The target, a lipoprotein from Flavobacteriaceae (possibly a single domain of it): MKKVILILFLSLSISSCLDDDNPNYQFKLLTIDKAITPESFTYGKVDTITVHYTLPNSCHEYNDLYYKQQDTVRIVAIRAKENLGITCNQSTIKKQHSIPIRVSQKKTYLFKFWKGKDKDGKDTYEEVKVPVIVKDK

The starting design, a 70-residue minibinder: QEISKKILDIFYDFKRSIFMEELTPLEVAKYALKNIEDNENIKEYAKKKGMSLEEFRELMEKIYEYFKSQ

A model of the two together, with the target as the first chain:
């Protein structure tokens, strides 16, 4: 009876190799408008940070997170999918995304929320530190 | 306790899609069960995979029980 889990998602895996692939989209990193973090994490617990971002027009939709771990640093951006094959409504849409984090280090987390590139093409960030409380029990 | 490979494959795809830190499978299932009604990311994942929220909850419950028994 669990046919719904099986679903038919395998039936399409090969057809994407044909020339019926639609090249009328691209991926685009979106900046983080703001982030909400707790004052601190507790080691060994799961906590949540929330990022706010903006879809620039109706042709964009959330695809996934850009989330890179480098030691104590976490680099965060939104990757959107942009439909190139339609006319876009120029309405912006504000969105948010909640990121569950297992606190797996005892050192302070440094989050770098991407703010785009400067005039020299260098990435810029809003940096937020979240200290970690280690409980004895 | 026994769990199908297909259920595990869906679960690990879900884990990779939503959870960016190294949560344990038990932590992922527990988080999903707690937040399924209020978390847009989880609801969007279930919808994208053609699952009702009830079906997704049942899958997460099977995952939870499997890993809790380990």
């Amino acid at each position: 009876m669990k046919k719904v889990i099986l679903i038919l998602f395998l039936s399409l895996s090969i057809s994407s190799c044909l020339d019926d692939d639609n090249p009328n989209y691209q991926f685009k990193l979106l900046t983080i408008d703001k982030a909400i973090t707790p004052e601190s994490f507790t080691y060994g617990k799961v906590d949540t940070i929330t990022v706010h971002y903006t879809l620039p027009n109706s042709c964009h939709e959330y695809n996934d997170l850009y989330y890179k771990q480098q030691d104590t640093v976490r680099i965060v951006a939104i990757r959107a999918k942009e439909n190139l094959g339609i006319t876009c409504n120029q309405s912006t849409i504000k969105k948010q995304h909640s990121i569950p984090i297992r606190v797996s280090q005892k050192k302070t987390y440094l989050f770098k929320f991407w703010k785009g590139k400067d005039k020299d093409g260098k990435d810029t960030y809003e940096e937020v530190k979240v200290p970690v409380i280690v409980k004895d029990k | 306790q026994e769990i199908s490979k297909k259920i595990l494959d869906i679960f690990y795809d879900f884990k990779r899609s939503i959870f960016m830190e190294e949560l344990t499978p038990l932590e992922v299932a527990k988080y999903a069960l707690k937040n399924i009604e209020d978390n847009e990311n989880i609801k969007e994942y279930a919808k994208k995979k053609g699952m009702s929220l009830e079906e997704f909850r049942e899958l997460m419950e099977k995952i939870y029980e499997y890993f809790k028994s380990q």

The site lay almost entirely on the target's β-strands. It offered nonpolar surface at V46, I99, P100 and I101, rings at Y62, Y67 and H97, and charges at E61, D64, R74, K95 and R102. All structures and binding outcomes here were computed, not measured. Each design was made from the best one so far, the parent, and mutations always refer to the binder.

## Design 1: E22D

With E22D, the predicted affinity for the target stayed where it was. The mutation shortened an acidic side chain in the loop between the binder's first two helices. Neither version could be placed reliably on the target, and the starting design remained the parent.

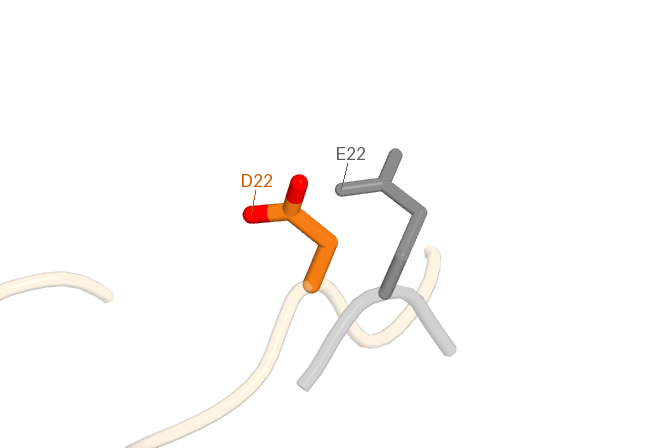
E22D, with no target residue near enough to draw; close-ups show the old side chain in gray, the new one in orange and target residues in blue. Only one of the repeated predictions is pictured each time, with dashes for its possible hydrogen bonds; the discussion ignores those that don't recur across predictions.

## Design 2: L23R

With L23R in place, modelled binding was weaker than for the parent. A hydrophobic loop residue had become positively charged, but with no dependable pose on either side, the loss could not be traced to a contact. L23 stayed.

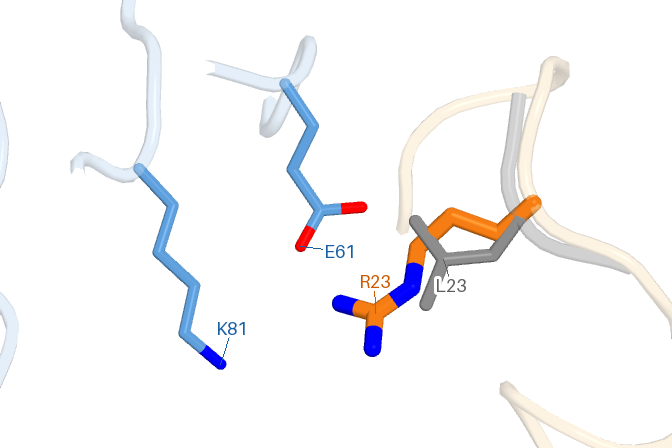
L23R, with the old binder laid onto the new pose, near target E61 and K81.

## Design 3: E21L

In simulations of the complex, the E21L variant was predicted to bind about as favorably as the parent. Trading a loop charge for a hydrophobic side chain left the binder's placement unresolved, and the mutation was dropped.

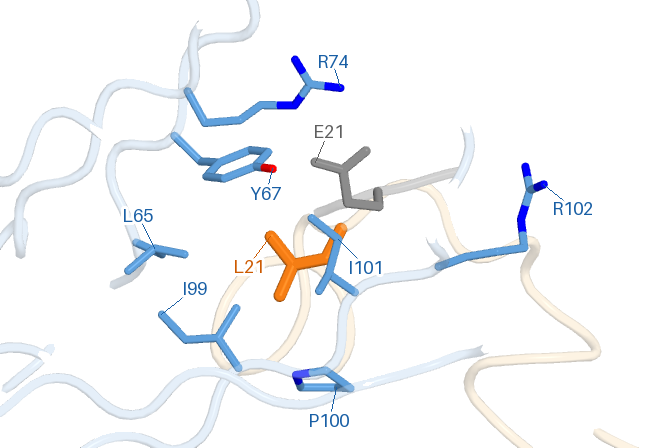
E21L with target residues including Y67, R74 and I101.

## Design 4: E27I

With E27I, predicted affinity fell. Helix 2 lost a carboxylate and gained a β-branched hydrophobe. The pose was still too uncertain to give a reason, and E27 was retained.

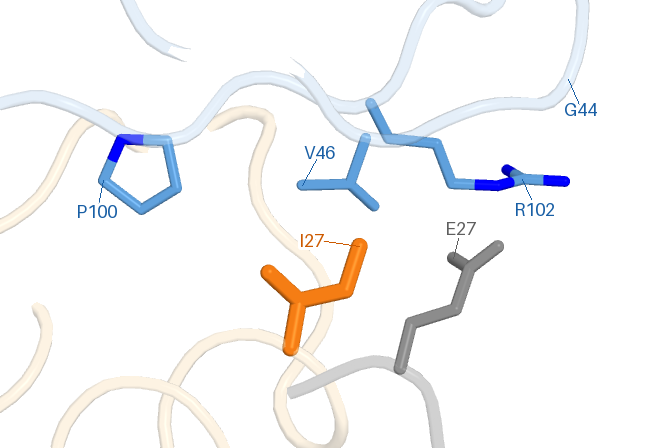
E27I with target G44, V46, P100 and R102.

## Design 5: L23M

With L23M in place, computed binding was stronger than for the parent. The binder now took up a well-defined position, with M23 in its loop resting against target V46, I101 and R102. Methionine is unbranched and flexible, so it may have fitted this surface in a way that forked leucine and charged arginine could not. This design became the parent.

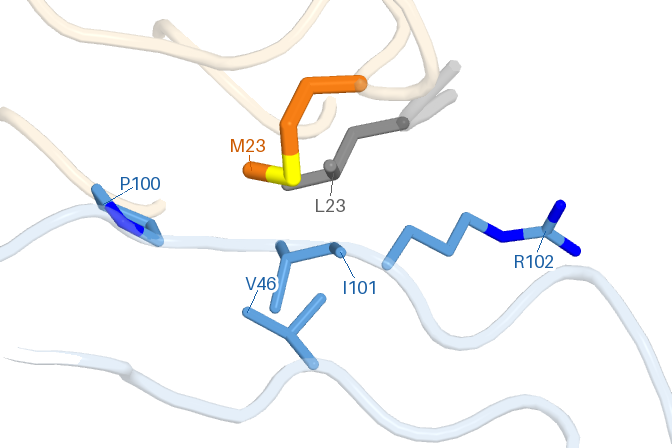
L23M with target V46, P100, I101 and R102.

## Design 6: S17T

In the modelled complex, the S17T variant bound about as favorably as the parent. This helix 1 residue kept its backbone hydrogen bond to target Y62 but lost its bond to the backbone of target N63. Elsewhere, binder E22 switched its hydrogen bond from target S104 to Y67, while binder E21 left target Y67 and binder K48 released the target's Y62 backbone. The reshuffle brought no net gain, and S17 stayed.

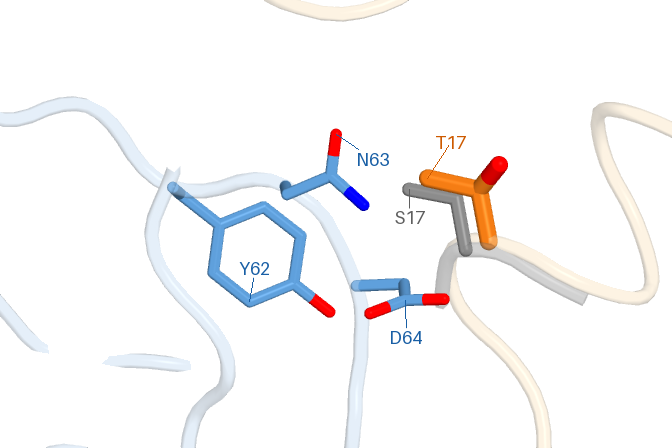
S17T with target Y62, N63 and D64.

## Design 7: K48Y

With K48Y, the binder's predicted affinity dropped. From helix 3, K48 had donated a hydrogen bond to the backbone of target Y62; with tyrosine, the complex was no longer well defined. A rigid ring was probably a poor substitute for a flexible, positive side chain near the target's acidic E61. The lysine was kept.

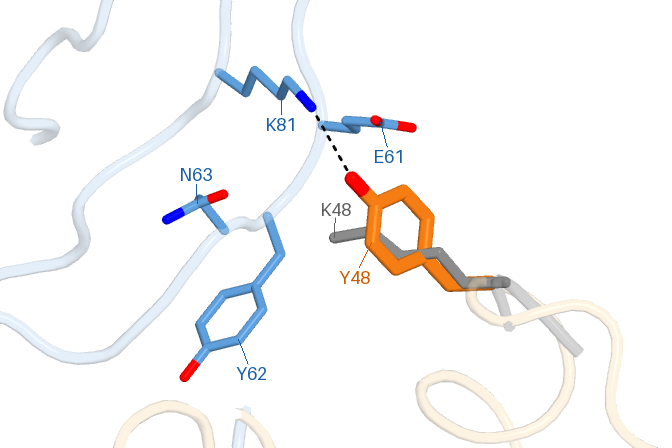
K48Y with target E61, Y62, N63 and K81.

## Design 8: E21P

With E21P in place, binding was predicted to be stronger than for the parent. Proline lay against target Y67, as glutamate had, and neighboring binder E22 moved its hydrogen bond from target S104 to Y67. That switch had also appeared in design 6 without a net benefit, so the likelier explanation was proline itself, which sits well on aromatic rings and stiffens loops. P21 was carried forward.

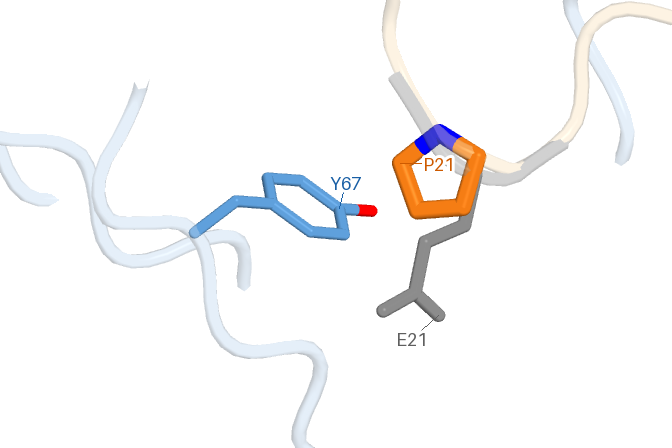
E21P with target Y67.

## Design 9: P21F

In simulations, the P21F variant was predicted to bind less favorably than the parent. Phenylalanine still touched target Y67 and also reached Q69, so a wider footprint was not enough. Since leucine had not helped here either, albeit in an earlier background, proline's compact shape or backbone restraint probably mattered more than hydrophobicity. P21 stayed.

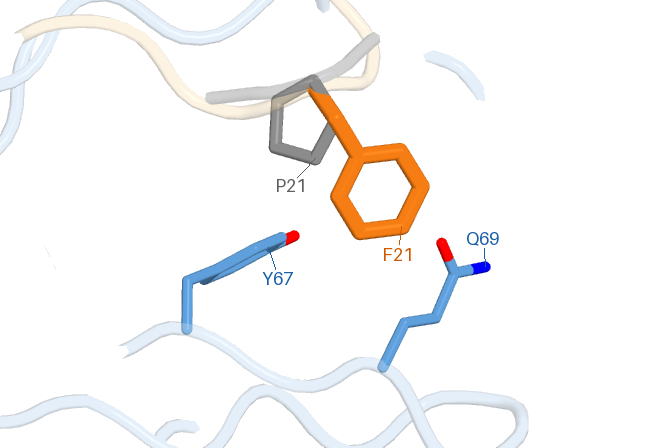
P21F with target Y67 and Q69.

## Design 10: M20S and N41Q

With M20S and N41Q together, predicted affinity rose sharply. In the loop, S20 gave up methionine's contact with target I99 but stayed against Y67 and I101. It preserved the backbone-to-backbone hydrogen bond with target P100 and added a bond from its hydroxyl to that same backbone, plausibly fastening the loop to the strand.

On helix 3, N41 had hydrogen-bonded to target H97 and the backbones of Q96 and S98. The longer Q41 kept only the S98 bond, while lying against both H97 and S98. Other polar links also went, from binder S17, E22 and E44 to target N63, R102 and K95, respectively. Neither mutation was tested alone, so the gain belonged to the pair, and both entered the parent.

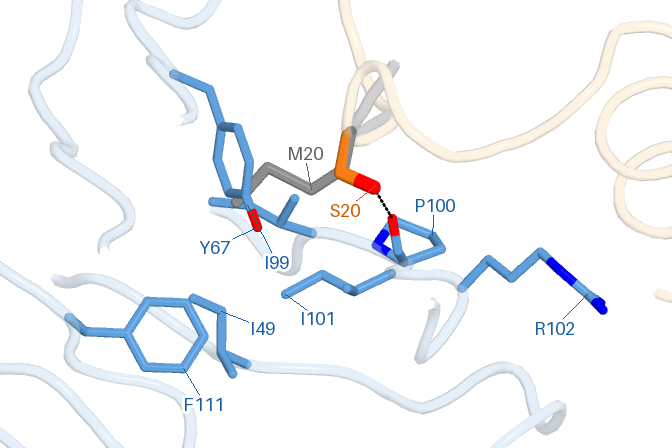
M20S with target residues including Y67, I99, P100 and I101.

## Design 11: Y31W

With Y31W in place, modelled binding was about the same as for the parent. Either ring, projecting from helix 2, covered target P100. Tyrosine apparently supplied all the aromatic surface that this small residue could use, and it was retained.

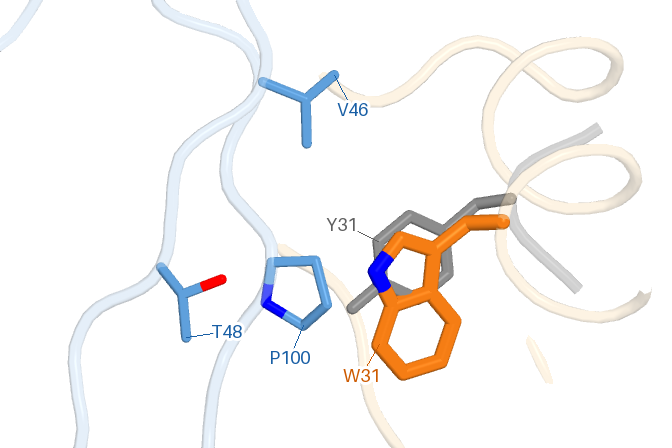
Y31W with target V46, T48 and P100.

## Design 12: I18L and E22F

In the computed complex, the variant carrying I18L and E22F bound far less favorably than the parent. On helix 1, L18 kept isoleucine's packing and backbone hydrogen bond with target H97 but exchanged contact with P100 for Y62. In the loop, F22 still lay against target Q69 and S104, yet lost glutamate's salt bridge to R74 and hydrogen bond to S104.

Polar links regained elsewhere, to target N63, H97 and K95, did not compensate. The missing charge pair was a natural suspect, though the two mutations were not separated. Both were discarded.

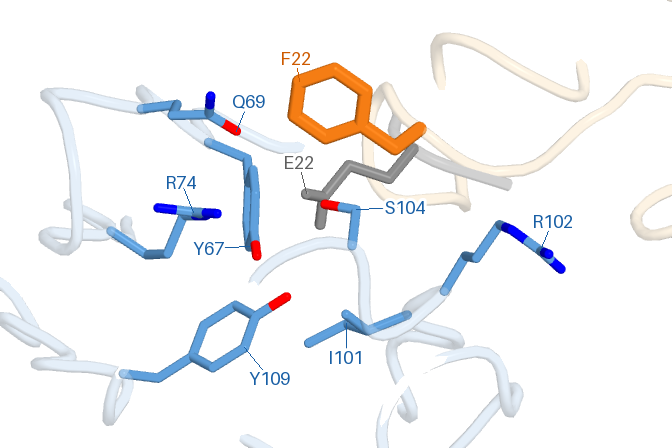
E22F with target residues including Y67, Q69, R74 and S104.

## Design 13: M23F

With M23F, computed affinity fell. Phenylalanine met the same target residues as methionine (V46, P100, I101 and R102), and binder S17 even recovered its bond to the target's N63 backbone. The contacts therefore did not explain the loss, although a rigid ring may have fitted less closely than a pliable chain. M23 stayed.

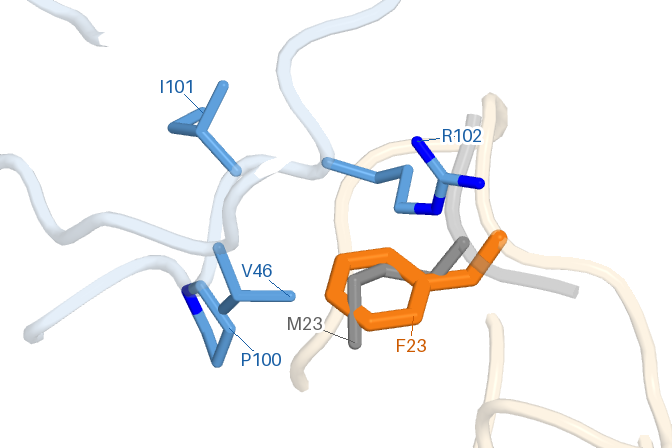
M23F with target V46, P100, I101 and R102.

## Design 14: F19K

With F19K in place, predicted binding was far weaker than for the parent. F19, at the start of the loop, had leaned on target P100, and the lysine variant had no trustworthy pose. Putting a charge in place of the ring probably removed nonpolar packing that supported the loop, the interface or both. F19 was kept.

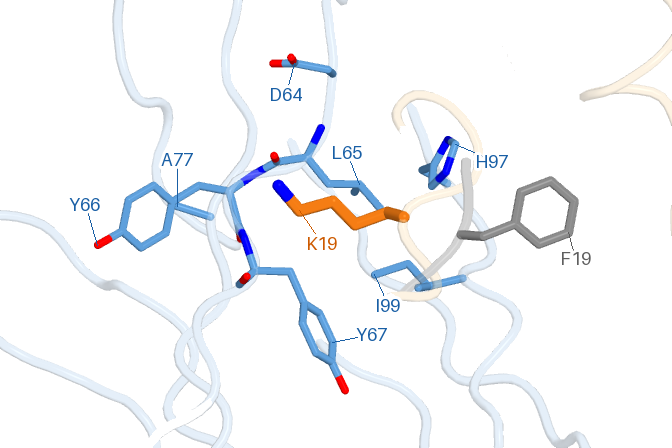
F19K, with the variant laid onto the parent's pose, near target residues including L65, Y67, H97 and I99.

## Design 15: E27W

In simulations, the E27W variant was predicted to bind far less favorably than the parent. E27 on helix 2 had lain along target R102 and formed a salt bridge with it, whereas the tryptophan variant could not be positioned with confidence. Together with E27I, this suggested that hydrophobic bulk could not replace the negative charge. The mutation was dropped.

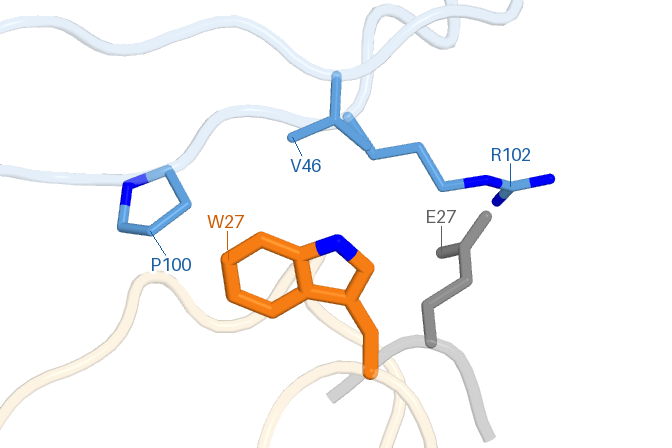
E27W with target V46, P100 and R102.

## Design 16: S17T

With S17T, now made in a parent carrying S20, P21 and Q41, predicted affinity rose. T17 held the backbone hydrogen bond to target Y62 and also packed against that residue, presumably through its extra methyl group. Binder E22 settled against target Y67 and R102, and binder K48 gained a salt bridge to target E61.

The same mutation had been neutral in design 6, where it cost a bond to target N63 that this parent already lacked. Its value evidently depended on the surrounding interface. T17 was carried forward.

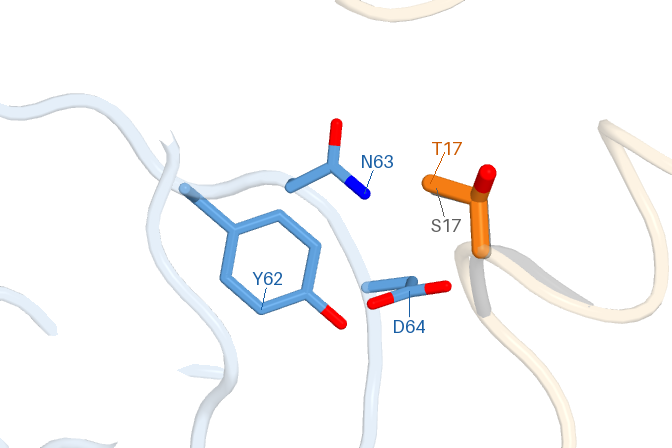
S17T with target Y62, N63 and D64.

## Design 17: I18Q

With I18Q in place, computed binding was about the same as for the parent. Glutamine lost the packing against target H97 but preserved the backbone hydrogen bond to it. Gains elsewhere, including a salt bridge from binder E44 to target K95, may have offset losses such as binder E22's contacts with target R102 and Y109. I18 stayed.

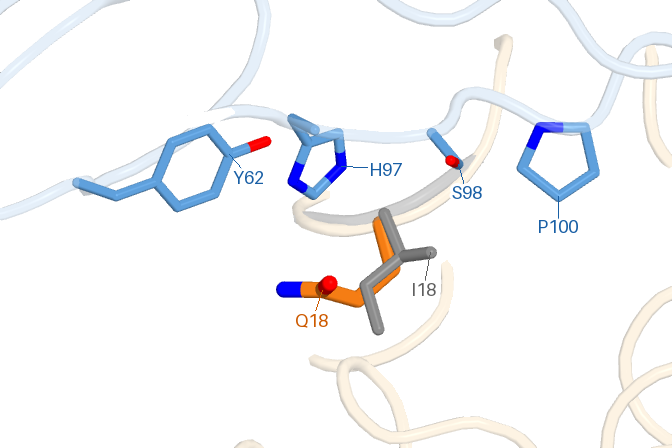
I18Q with target Y62, H97, S98 and P100.

## Design 18: E27D

In the modelled complex, the E27D variant bound more favorably than the parent. Aspartate preserved both the packing and the salt bridge with target R102, while hydrogen bonds from binder E22 to target Y109 and from binder K48 to the target's Y62 backbone disappeared. No new contact accounted for the gain; perhaps the shorter acid gave up less freedom in pairing with the arginine. D27 entered the parent.

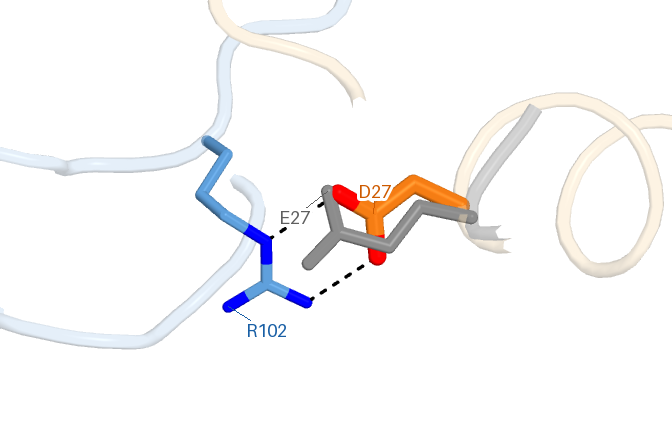
E27D with target R102.

## Design 19: S20M and M23Y

With S20M and M23Y, predicted affinity fell steeply. S20 had hydrogen-bonded to the target's P100 backbone and M23 had covered the patch around target V46 and I101, but the double mutant had no reliable placement. Methionine at 20 had allowed a defined complex earlier, and a ring at 23 had already done harm, which cast suspicion on tyrosine. Losing the serine hydroxyl may also have contributed, and neither mutation was kept.

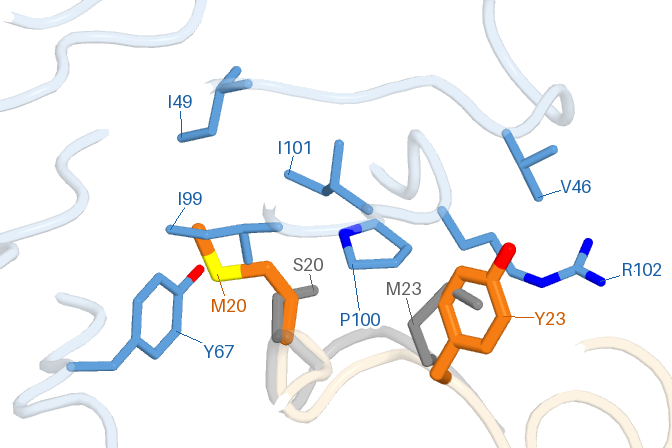
S20M and M23Y with target residues including V46, Y67, P100, I101 and R102.

## The final design and what the target wants

Design 18 was the best overall, and was predicted to bind far better than the start, with a confidently modelled interface. It carried S17T, M20S, E21P, L23M, E27D and N41Q.

Its sequence: QEISKKILDIFYDFKRTIFSPEMTPLDVAKYALKNIEDNEQIKEYAKKKGMSLEEFRELMEKIYEYFKSQ

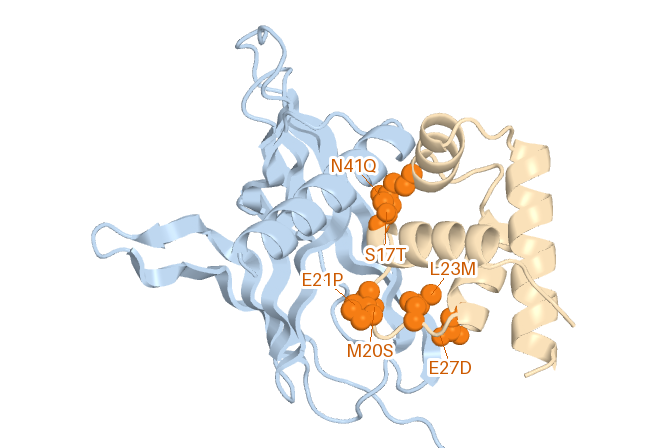
The final complex, with the target in pale blue, the binder in pale orange and side chains that differ from the start as orange spheres.

The predictions favored an interface centered on the binder's loop, laid against target Y67 and the strand from P100 to R102. They preferred an aromatic ring at binder position 19 against target P100, proline at 21 against target Y67, and flexible methionine at 23 over target V46 and I101. Serine at 20, bonded to the target backbone, was favored jointly with glutamine at 41 beside target H97 and S98.

Around that center, the favored model matched charges: binder D27 with target R102, E22 with target R74, K48 with target E61 and the untested R16 with target D64. Position 27 did best with a short acid. Threonine at 17, against target Y62, helped only in the later background, while position 18 tolerated glutamine and position 31 a larger ring.

The predictions argued against a positive charge at 19 or 23, hydrophobic replacements at 27, and aromatic rings at 21, 23 or 48 and possibly at 22. On this surface, they generally favored close fit and complementary charge over added bulk.